# A nanobody against a bacterial Gcp-like protein

Our target was a bacterial Gcp-like domain-containing protein: MNIISIETATDWCGIALLVNDKCGKKIQKKIPRKHSEELPVFYNRLMLSTKFDDNKLDAIAVSIGPGSFTGLRIGLGFAKGLAFAKDIPIIPVPTLDVIARSSEEENDEFSVYLFSHSDIVYHQQYKNGKAINSPKASRWSSINQESYSVHYGCEELLKSKRNLSVFPRVEAVGRLAIENCESWVVKNPYSLVPNYISPFNVR

We began with this nanobody: QVQLQESGGGLVQAGGSLRLSCAASGSVSSRNFMGWYRQAPGKQREFVAISMGSRTRYAGSVKGRFTISRDNAKNTVYLQMNSLEPEDTAVYYCNVTRVIDRYWGQGTQVTVSA

Predicted starting complex, target first:
């Protein structure tokens, strides 16, 4: 598959071109609060540098959250614009799966944490590289940390435990989309929005 | 909008073959994904096969027995089903995925007798 992938769930902003299931080129930079102005620039630079015929694109993959509210809206808005212009499907990709994949973690079991605010994290458990529960938002103190921790932005919360800090890699968005496209293509067209997890424990 | 009409279902003995067809009308192009899903009584709808541009993908349970093909000039997708087994008994649904929209046909019954 030939795919553009987009990742904007954190202070990183990224776009990648995958050609025949392989990452050909990517641009991903830590640019807090600049996603809306930089994402179109990244796309143009990517297309110019690769000279890829964008009429050969099969789909647009986009990380849909949980994560930065503003960043996710910018990424999805850009993905919709490209997909409508090319008349190709969008493949929504769960952000915690992207972090899990980006870690290249080989442990049988691990947890993924994405910092939200204060002492609140988005989290999900993985076994053999696959999610075994639904993503949640929880207060850190309510979480039982029995497995190895992969995270982004949780350094202050994880001081006493061995962990791996990993930002969500934009090429992992594309790889996950290719692997799961038959299940993850849009199911609800008029409500395709970022995954805004209700923080049940933080009301 | 997109309307989908499946045909070619029926009753067949185990080891037999059927060919399903799905004609799409409305705003459909060769850029859209077209595929087949199935639902047995009391079970969840499951993936069977999908055509994604020039590429195809199959569920593991049907790989080597089923072949998806597409006629873009007619906006029609086909499912050739060979070596049918009683476990293949289900309602087969055609699907089109267009940008952010998913469209489904009414389904066609396939029944495989022992």
């Amino acid at each position: 598959m030939n795919i553009i992938s987009i990742e904007t769930a954190t202070d990183w902003c990224g776009i990648a071109l995958l050609v025949n299931d392989k990452c050909g080129k990517k641009i991903q930079k830590k640019i807090p609060r600049k996603h809306s102005e930089e994402l179109p620039v990244f796309y143009n630079r990517l297309m110019l540098s690769t000279k890829f015929d964008d009429n050969k694109l099969d789909a647009i993959a986009v990380s849909i959250g949980p994560g930065s509210f503003t960043g996710l809206r910018i990424g999805l808005g850009f993905a919709k614009g490209l997909a409508f212009a090319k008349d190709i499907p969008i493949i929504p990709v769960p952000t915690l799966d992207v972090i899990a994949r980006s870690s290249e973690e080989e442990n049988d079991e691990f947890s993924v944490y994405l910092f939200s605010h204060s002492d609140i994290v988005y989290h999900q458990q993985y076994k053999n590289g696959k999610a075994i529960n639904s993503p949640k938002a929880s207060r850190w103190s309510s979480i039982n940390q029995e497995s190895y921790s992969v995270h982004y932005g949780c350094e202050e919360l994880l001081k006493s435990k061995r962990n791996l800090s990993v930002f969500p890699r934009v090429e992992a968005v594309g790889r996950l989309a290719i692997e799961n496209c038959e299940s993850w293509v849009v199911k609800n067209p008029y409500s395709l929005v970022p995954n805004y997890i209700s923080p049940f424990n933080v009301r | 909008q997109v309307q989908l009409q499946e045909s070619g279902g029926g009753l067949v003995q185990a080891g037999g073959s059927l060919r399903l067809s799905c004609a799409a009308s409305g705003s459909v192009s060769s850029r859209n994904f077209m595929g087949w899903y199935r639902q047995a009584p009391g079970k969840q709808r499951e993936f069977v096969a999908i055509s994604m541009g020039s590429r195809t993908r199959y569920a593991g349970s049907v790989k080597g027995r089923f072949t998806i093909s597409r006629d873009n000039a007619k906006n029609t997708v086909y499912l050739q089903m060979n070596s049918l087994e009683p476990e293949d008994t289900a309602v087969y649904y055609c699907n089109v995925t267009r940008v952010i929209d998913r469209y489904w046909g009414q389904g066609t019954q396939v029944t495989v007798s022992a």

Residues are numbered sequentially along each chain, without an antibody numbering scheme. Every structure and outcome you will hear about was computed, and none was measured.

The site combined greasy target residues, including Phe84, Pro89, Val185 and Pro189, with the acids Asp58, Asp87 and Glu182. The nanobody's CDR1 lay by Asp87, CDR2 reached from Met1 to Glu182, and CDR3 covered much of the greasy surface. Each mutant was compared with its parent, the best design up to that point.

## CDR1 and its neighbours

The S29H, N32S mutant was predicted to be a far weaker binder than the parent. Binder Ser29 had hydrogen-bonded to target Asp87, and Asn32 to that residue's backbone. The mutant had no reliable placement, perhaps because a bulkier ring and a shorter side chain could not reproduce that geometry.

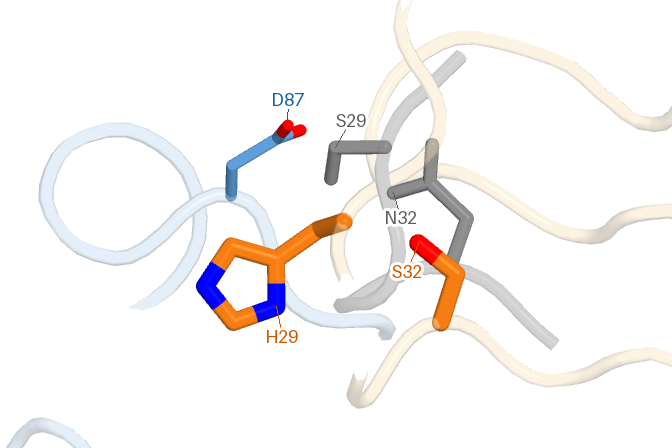
S29H and N32S beside Asp87, with old side chains in gray, new ones in orange and target residues in blue. Throughout, dashed lines are the polar contacts of just the one model drawn; a bond that most other predictions lack is treated as absent in the text.

With F33H and R57H applied, contact with the target was expected to weaken sharply. Binder Phe33 had rested on target Asp58, Pro89 and Val185, while Arg57 had bonded to the Ile178 backbone and formed a salt bridge with Glu182. No convincing complex emerged. Histidine is more polar than phenylalanine and shorter than arginine, so either mutation could have been responsible.

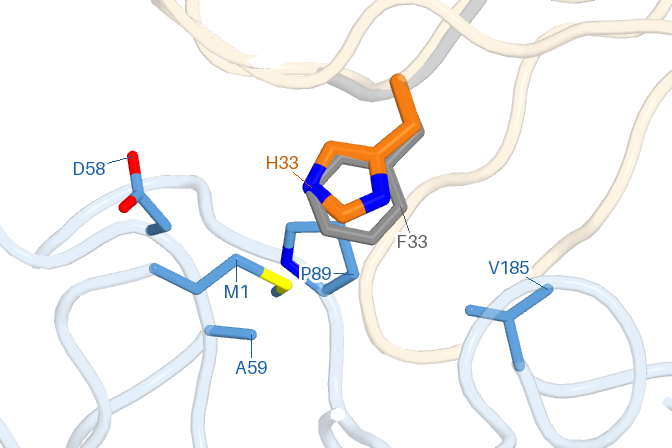
F33H laid onto the parent's pose, near target Asp58, Pro89 and Val185.

The computed outcome of F33K alone was a large loss of binding, again without a trustworthy pose. This isolated position 33: a flexible, charged lysine was probably a poor substitute for a ring against target Pro89 and Val185.

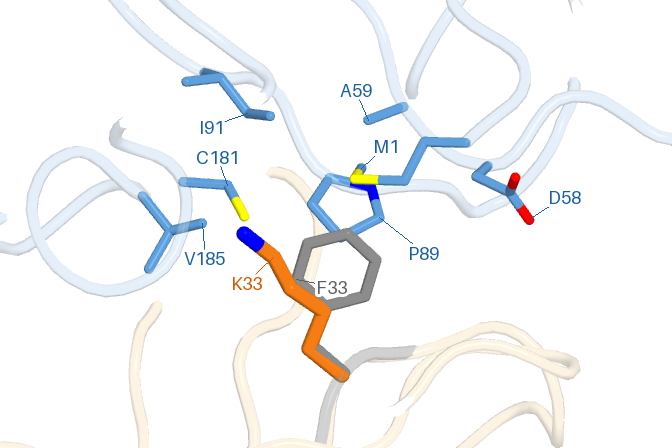
F33K laid onto the parent's pose, near target Asp58, Pro89 and Val185.

The G53D, D101L mutant was modelled as a much weaker binder and could not be placed with confidence. Binder Gly53 had only grazed target Asp58, and Asp101 had leaned on Pro189. A new acid beside Asp58 may have been repelled, although the leucine could also have disturbed CDR3.

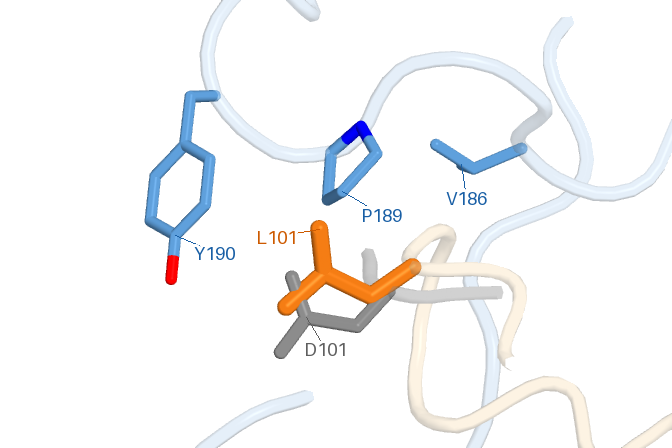
D101L laid onto the parent's pose, near target Val186, Pro189 and Tyr190.

When F33N and R55A were applied, predicted binding fell steeply, leaving no dependable pose. Gone were the ring at 33 and binder Arg55, which had touched target Met1, hydrogen-bonded to Asn20 and paired with Asp58. The result fitted a need for hydrophobic bulk at 33, though alanine may have contributed.

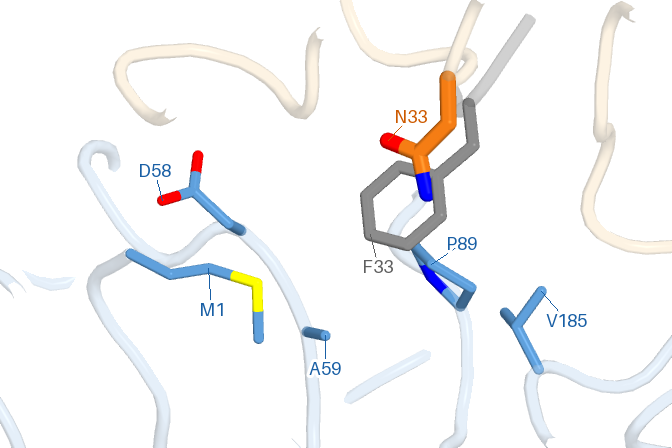
F33N beside target Asp58, Pro89 and Val185.

## CDR2 and CDR3

The outcome of R57K with I100L was a predicted gain in binding. Binder Lys57 kept arginine's links to target Ile178 and Glu182, packed against Glu182 and also bonded to the Glu179 backbone. Leu100 held Phe84, Pro189 and Leu192 as isoleucine had, but left Ile90. Nearby, binder Arg55 traded target Asn20 and Asp58 for a salt bridge with Asp21. Both mutations preserved their position's chemistry, and we cannot say which helped. This became the parent.

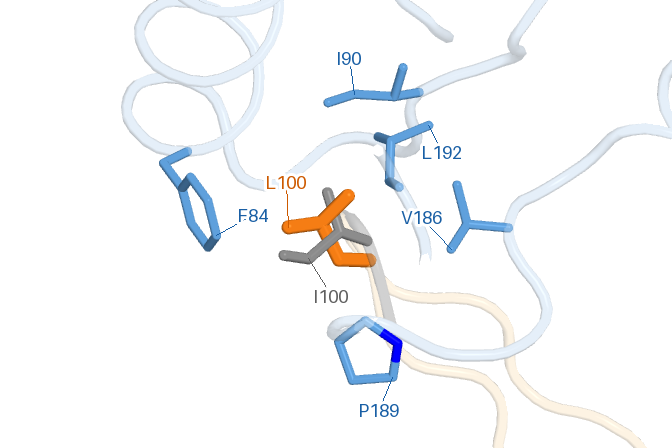
I100L among target Phe84, Ile90, Val186, Pro189 and Leu192.

The R55Y mutant was predicted to bind far more weakly than this parent, and no credible pose was found. Binder Arg55 had lain against target Met1 while pairing with Asp21. Tyrosine removed that charge, and its broad, rigid ring may have fitted badly beside Met1.

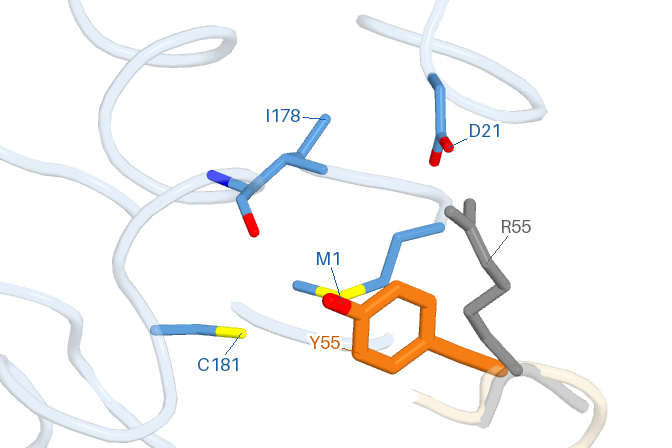
R55Y laid onto the parent's pose, near target Met1, Asp21, Ile178 and Cys181.

With T97V, contact with the target was expected to weaken. Binder Val97 sat on target Pro89 and Val185 just as threonine had, while Leu100 lost its hold on Pro189. The local contacts did not explain the drop; perhaps the hydroxyl had helped to shape CDR3.

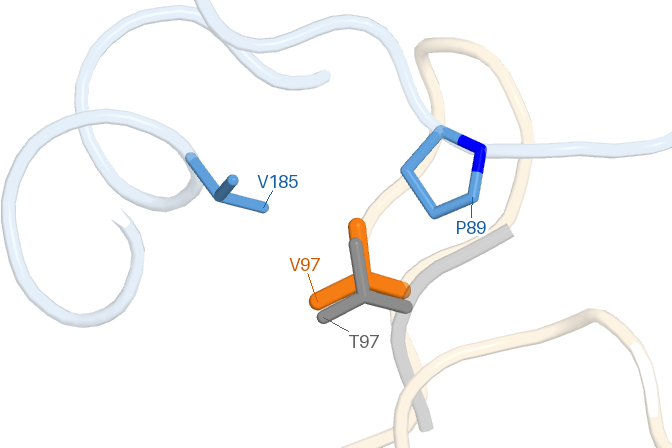
T97V against target Pro89 and Val185.

The computed outcome of R55S with V99G was a severe loss of binding, with no reliable complex. Besides shortening residue 55, this stripped away binder Val99's side chain, which had nestled against target Ala83, Phe84, Asp87 and Ile90. Glycine might also have loosened the backbone that hydrogen-bonded to Ile90.

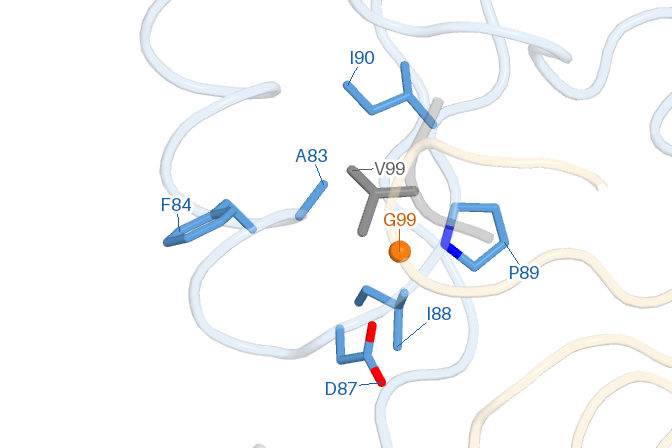
V99G beside target Ala83, Phe84, Asp87 and Ile90.

The S54T, R55S mutant was predicted to be a stronger binder than the parent. Binder Ser54 had scarcely reached target Asp58, whereas Thr54 packed on Lys56 and Asp58 and hydrogen-bonded to Asp58 through both backbone and side chain. Ser55 gave up the Asp21 salt bridge and only brushed Met1 and Asp58, and binder Arg98 lost its bridge to Asp87. Closer packing seemed to outweigh those charge pairs, and Ser55's presence here made V99G the likelier culprit in the previous mutant. Both mutations were carried forward.

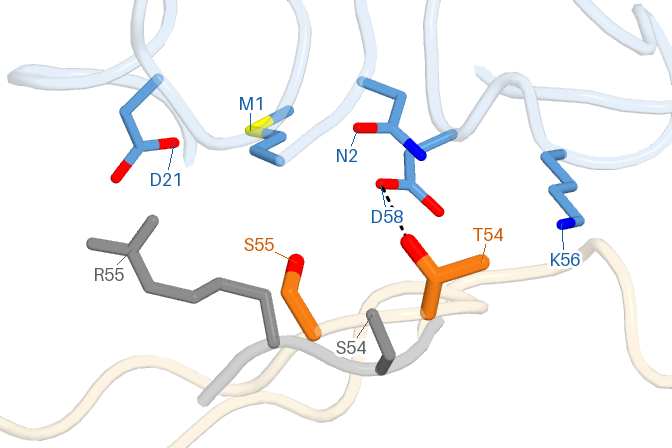
S54T and R55S near target Met1, Asp21, Lys56 and Asp58.

When K57S and T97S were applied, modelled binding weakened greatly. The nanobody adopted a different pose. Binder residue 57 left target Ile178, Glu179 and Glu182 to hydrogen-bond with Asp54 and Lys86, and residue 97 left Pro89 and Val185 for Tyr190. Losing either the long positive side chain or threonine's methyl group may have unseated the original arrangement.

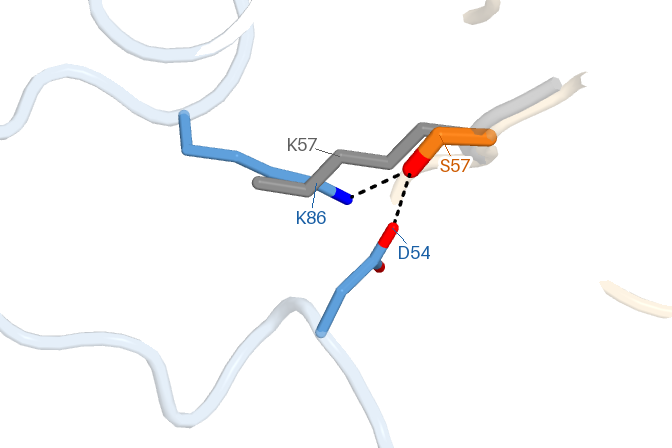
K57S with the old binder laid onto the new pose, near target Asp54 and Lys86.

## The CDR2 turn and the CDR3 tip

The outcome of T54V was a large predicted gain in binding. Binder Val54 lost threonine's side-chain bond and packing with target Asp58, but kept the backbone bond and still lay on Lys56. Binder Ser55 now packed on Met1 and bonded to its backbone, while Met52 moved from Cys181 to Asp58. Replacing a hydroxyl with a methyl probably suited the hydrocarbon stem of Lys56 and let the turn settle. This mutant took over as parent.

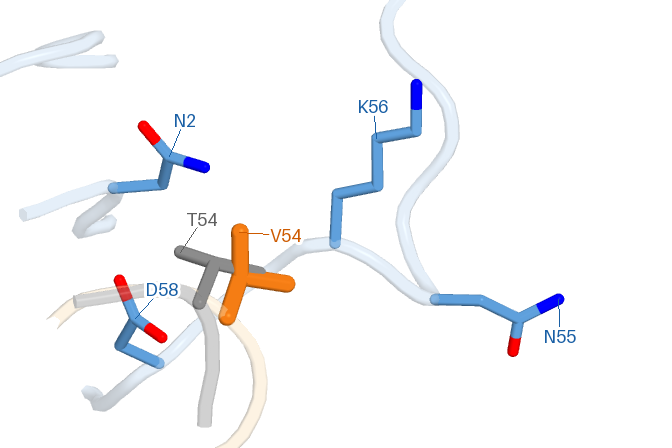
T54V beside target Asn55, Lys56 and Asp58.

The G53F, V54A mutant was computed to be a weaker binder than the parent. Binder Phe53 took over the packing on target Lys56 and, unlike glycine, made a backbone bond to Asp58. Ala54 retained only its own backbone bond to Asp58, and binder Arg31 lost the backbone of target Asp54. Apparently the ring did not make up for valine, or itself strained the turn.

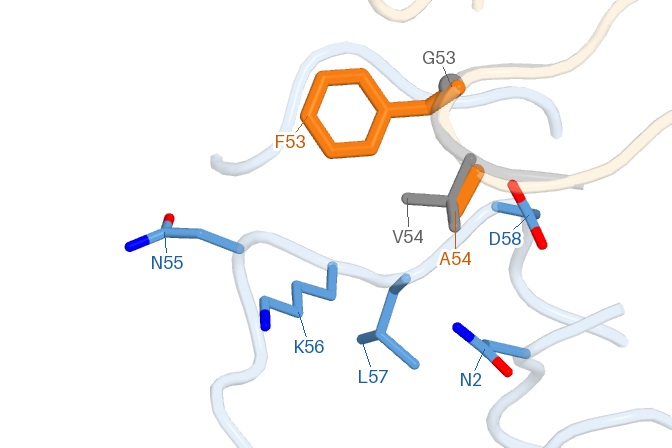
G53F and V54A near target Asn55, Lys56 and Asp58.

With S55T and V99P, contact with the target was predicted to weaken. Binder Thr55 kept serine's bonds to target Asp58 and its packing on Met1, but lost the bond to Met1's backbone. Pro99 preserved most of valine's contacts, packing on Ile88 in place of Ile90. Binder Leu100 lost Val186 and its backbone bond to Asn188, and Lys57 lost Glu179. Proline's rigidity may have displaced its neighbour, though threonine could share the blame.

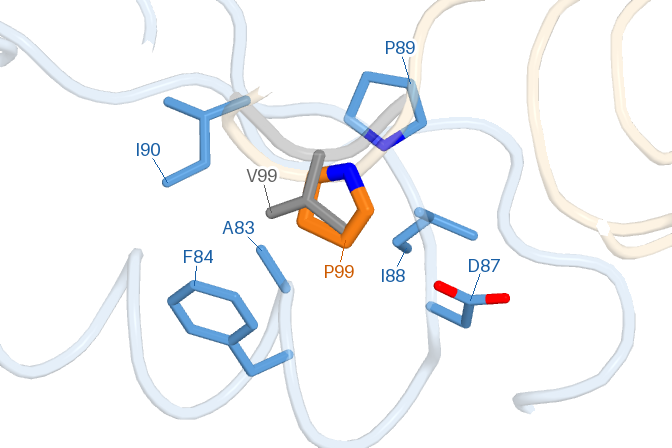
V99P beside target Ala83, Phe84, Ile88 and Ile90.

The expected outcome of M52H with L100G was a heavy loss of binding, and the pose became uncertain. Binder Met52 had packed on target Met1 and Asp58, while Leu100 had covered Phe84, Val186, Pro189 and Leu192. Leaving that greasy patch bare was a plausible cause, but histidine's effect could not be separated.

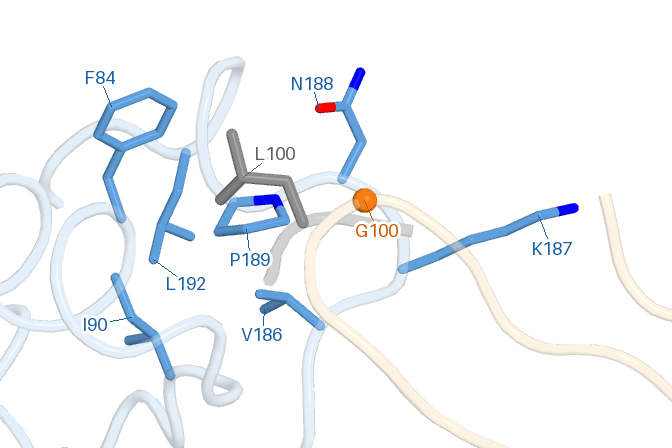
L100G beside target Phe84, Val186, Pro189 and Leu192.

## The whole interface

The best design was the T54V mutant, which differed from the start by S54V, R55S, R57K and I100L. It had a confidently modelled interface and was predicted to bind far better than the starting nanobody.

Its sequence was: QVQLQESGGGLVQAGGSLRLSCAASGSVSSRNFMGWYRQAPGKQREFVAISMGVSTKYAGSVKGRFTISRDNAKNTVYLQMNSLEPEDTAVYYCNVTRVLDRYWGQGTQVTVSA

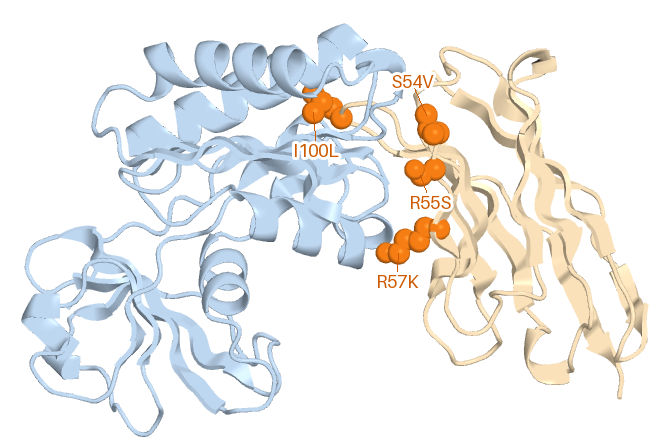
The final complex, with the target in pale blue, the binder in pale orange and side chains that differ from the start as orange spheres.

So what did this target want? The predictions favored hydrophobic cover: binder Phe33 and Thr97 over target Pro89 and Val185, Val99 by Ala83 and Phe84, and Leu100 against Phe84, Pro189 and Leu192. In CDR2 they favored a branched, nonpolar Val54 on target Lys56, a small Ser55 bonding to Met1 and Asp58, and a positive Lys57 facing Glu182. Binder Ser29, Arg31 and Asn32 supplied hydrogen bonds around target Asp87.

The predictions argued against polar or charged residues at binder position 33, tyrosine at 55 and valine at 97. More tentatively, because these came only in pairs, they discouraged replacing Gly53, Met52 or the serine and asparagine facing Asp87, removing the charge at 57, putting proline at 99, or cutting 99 or 100 back to glycine.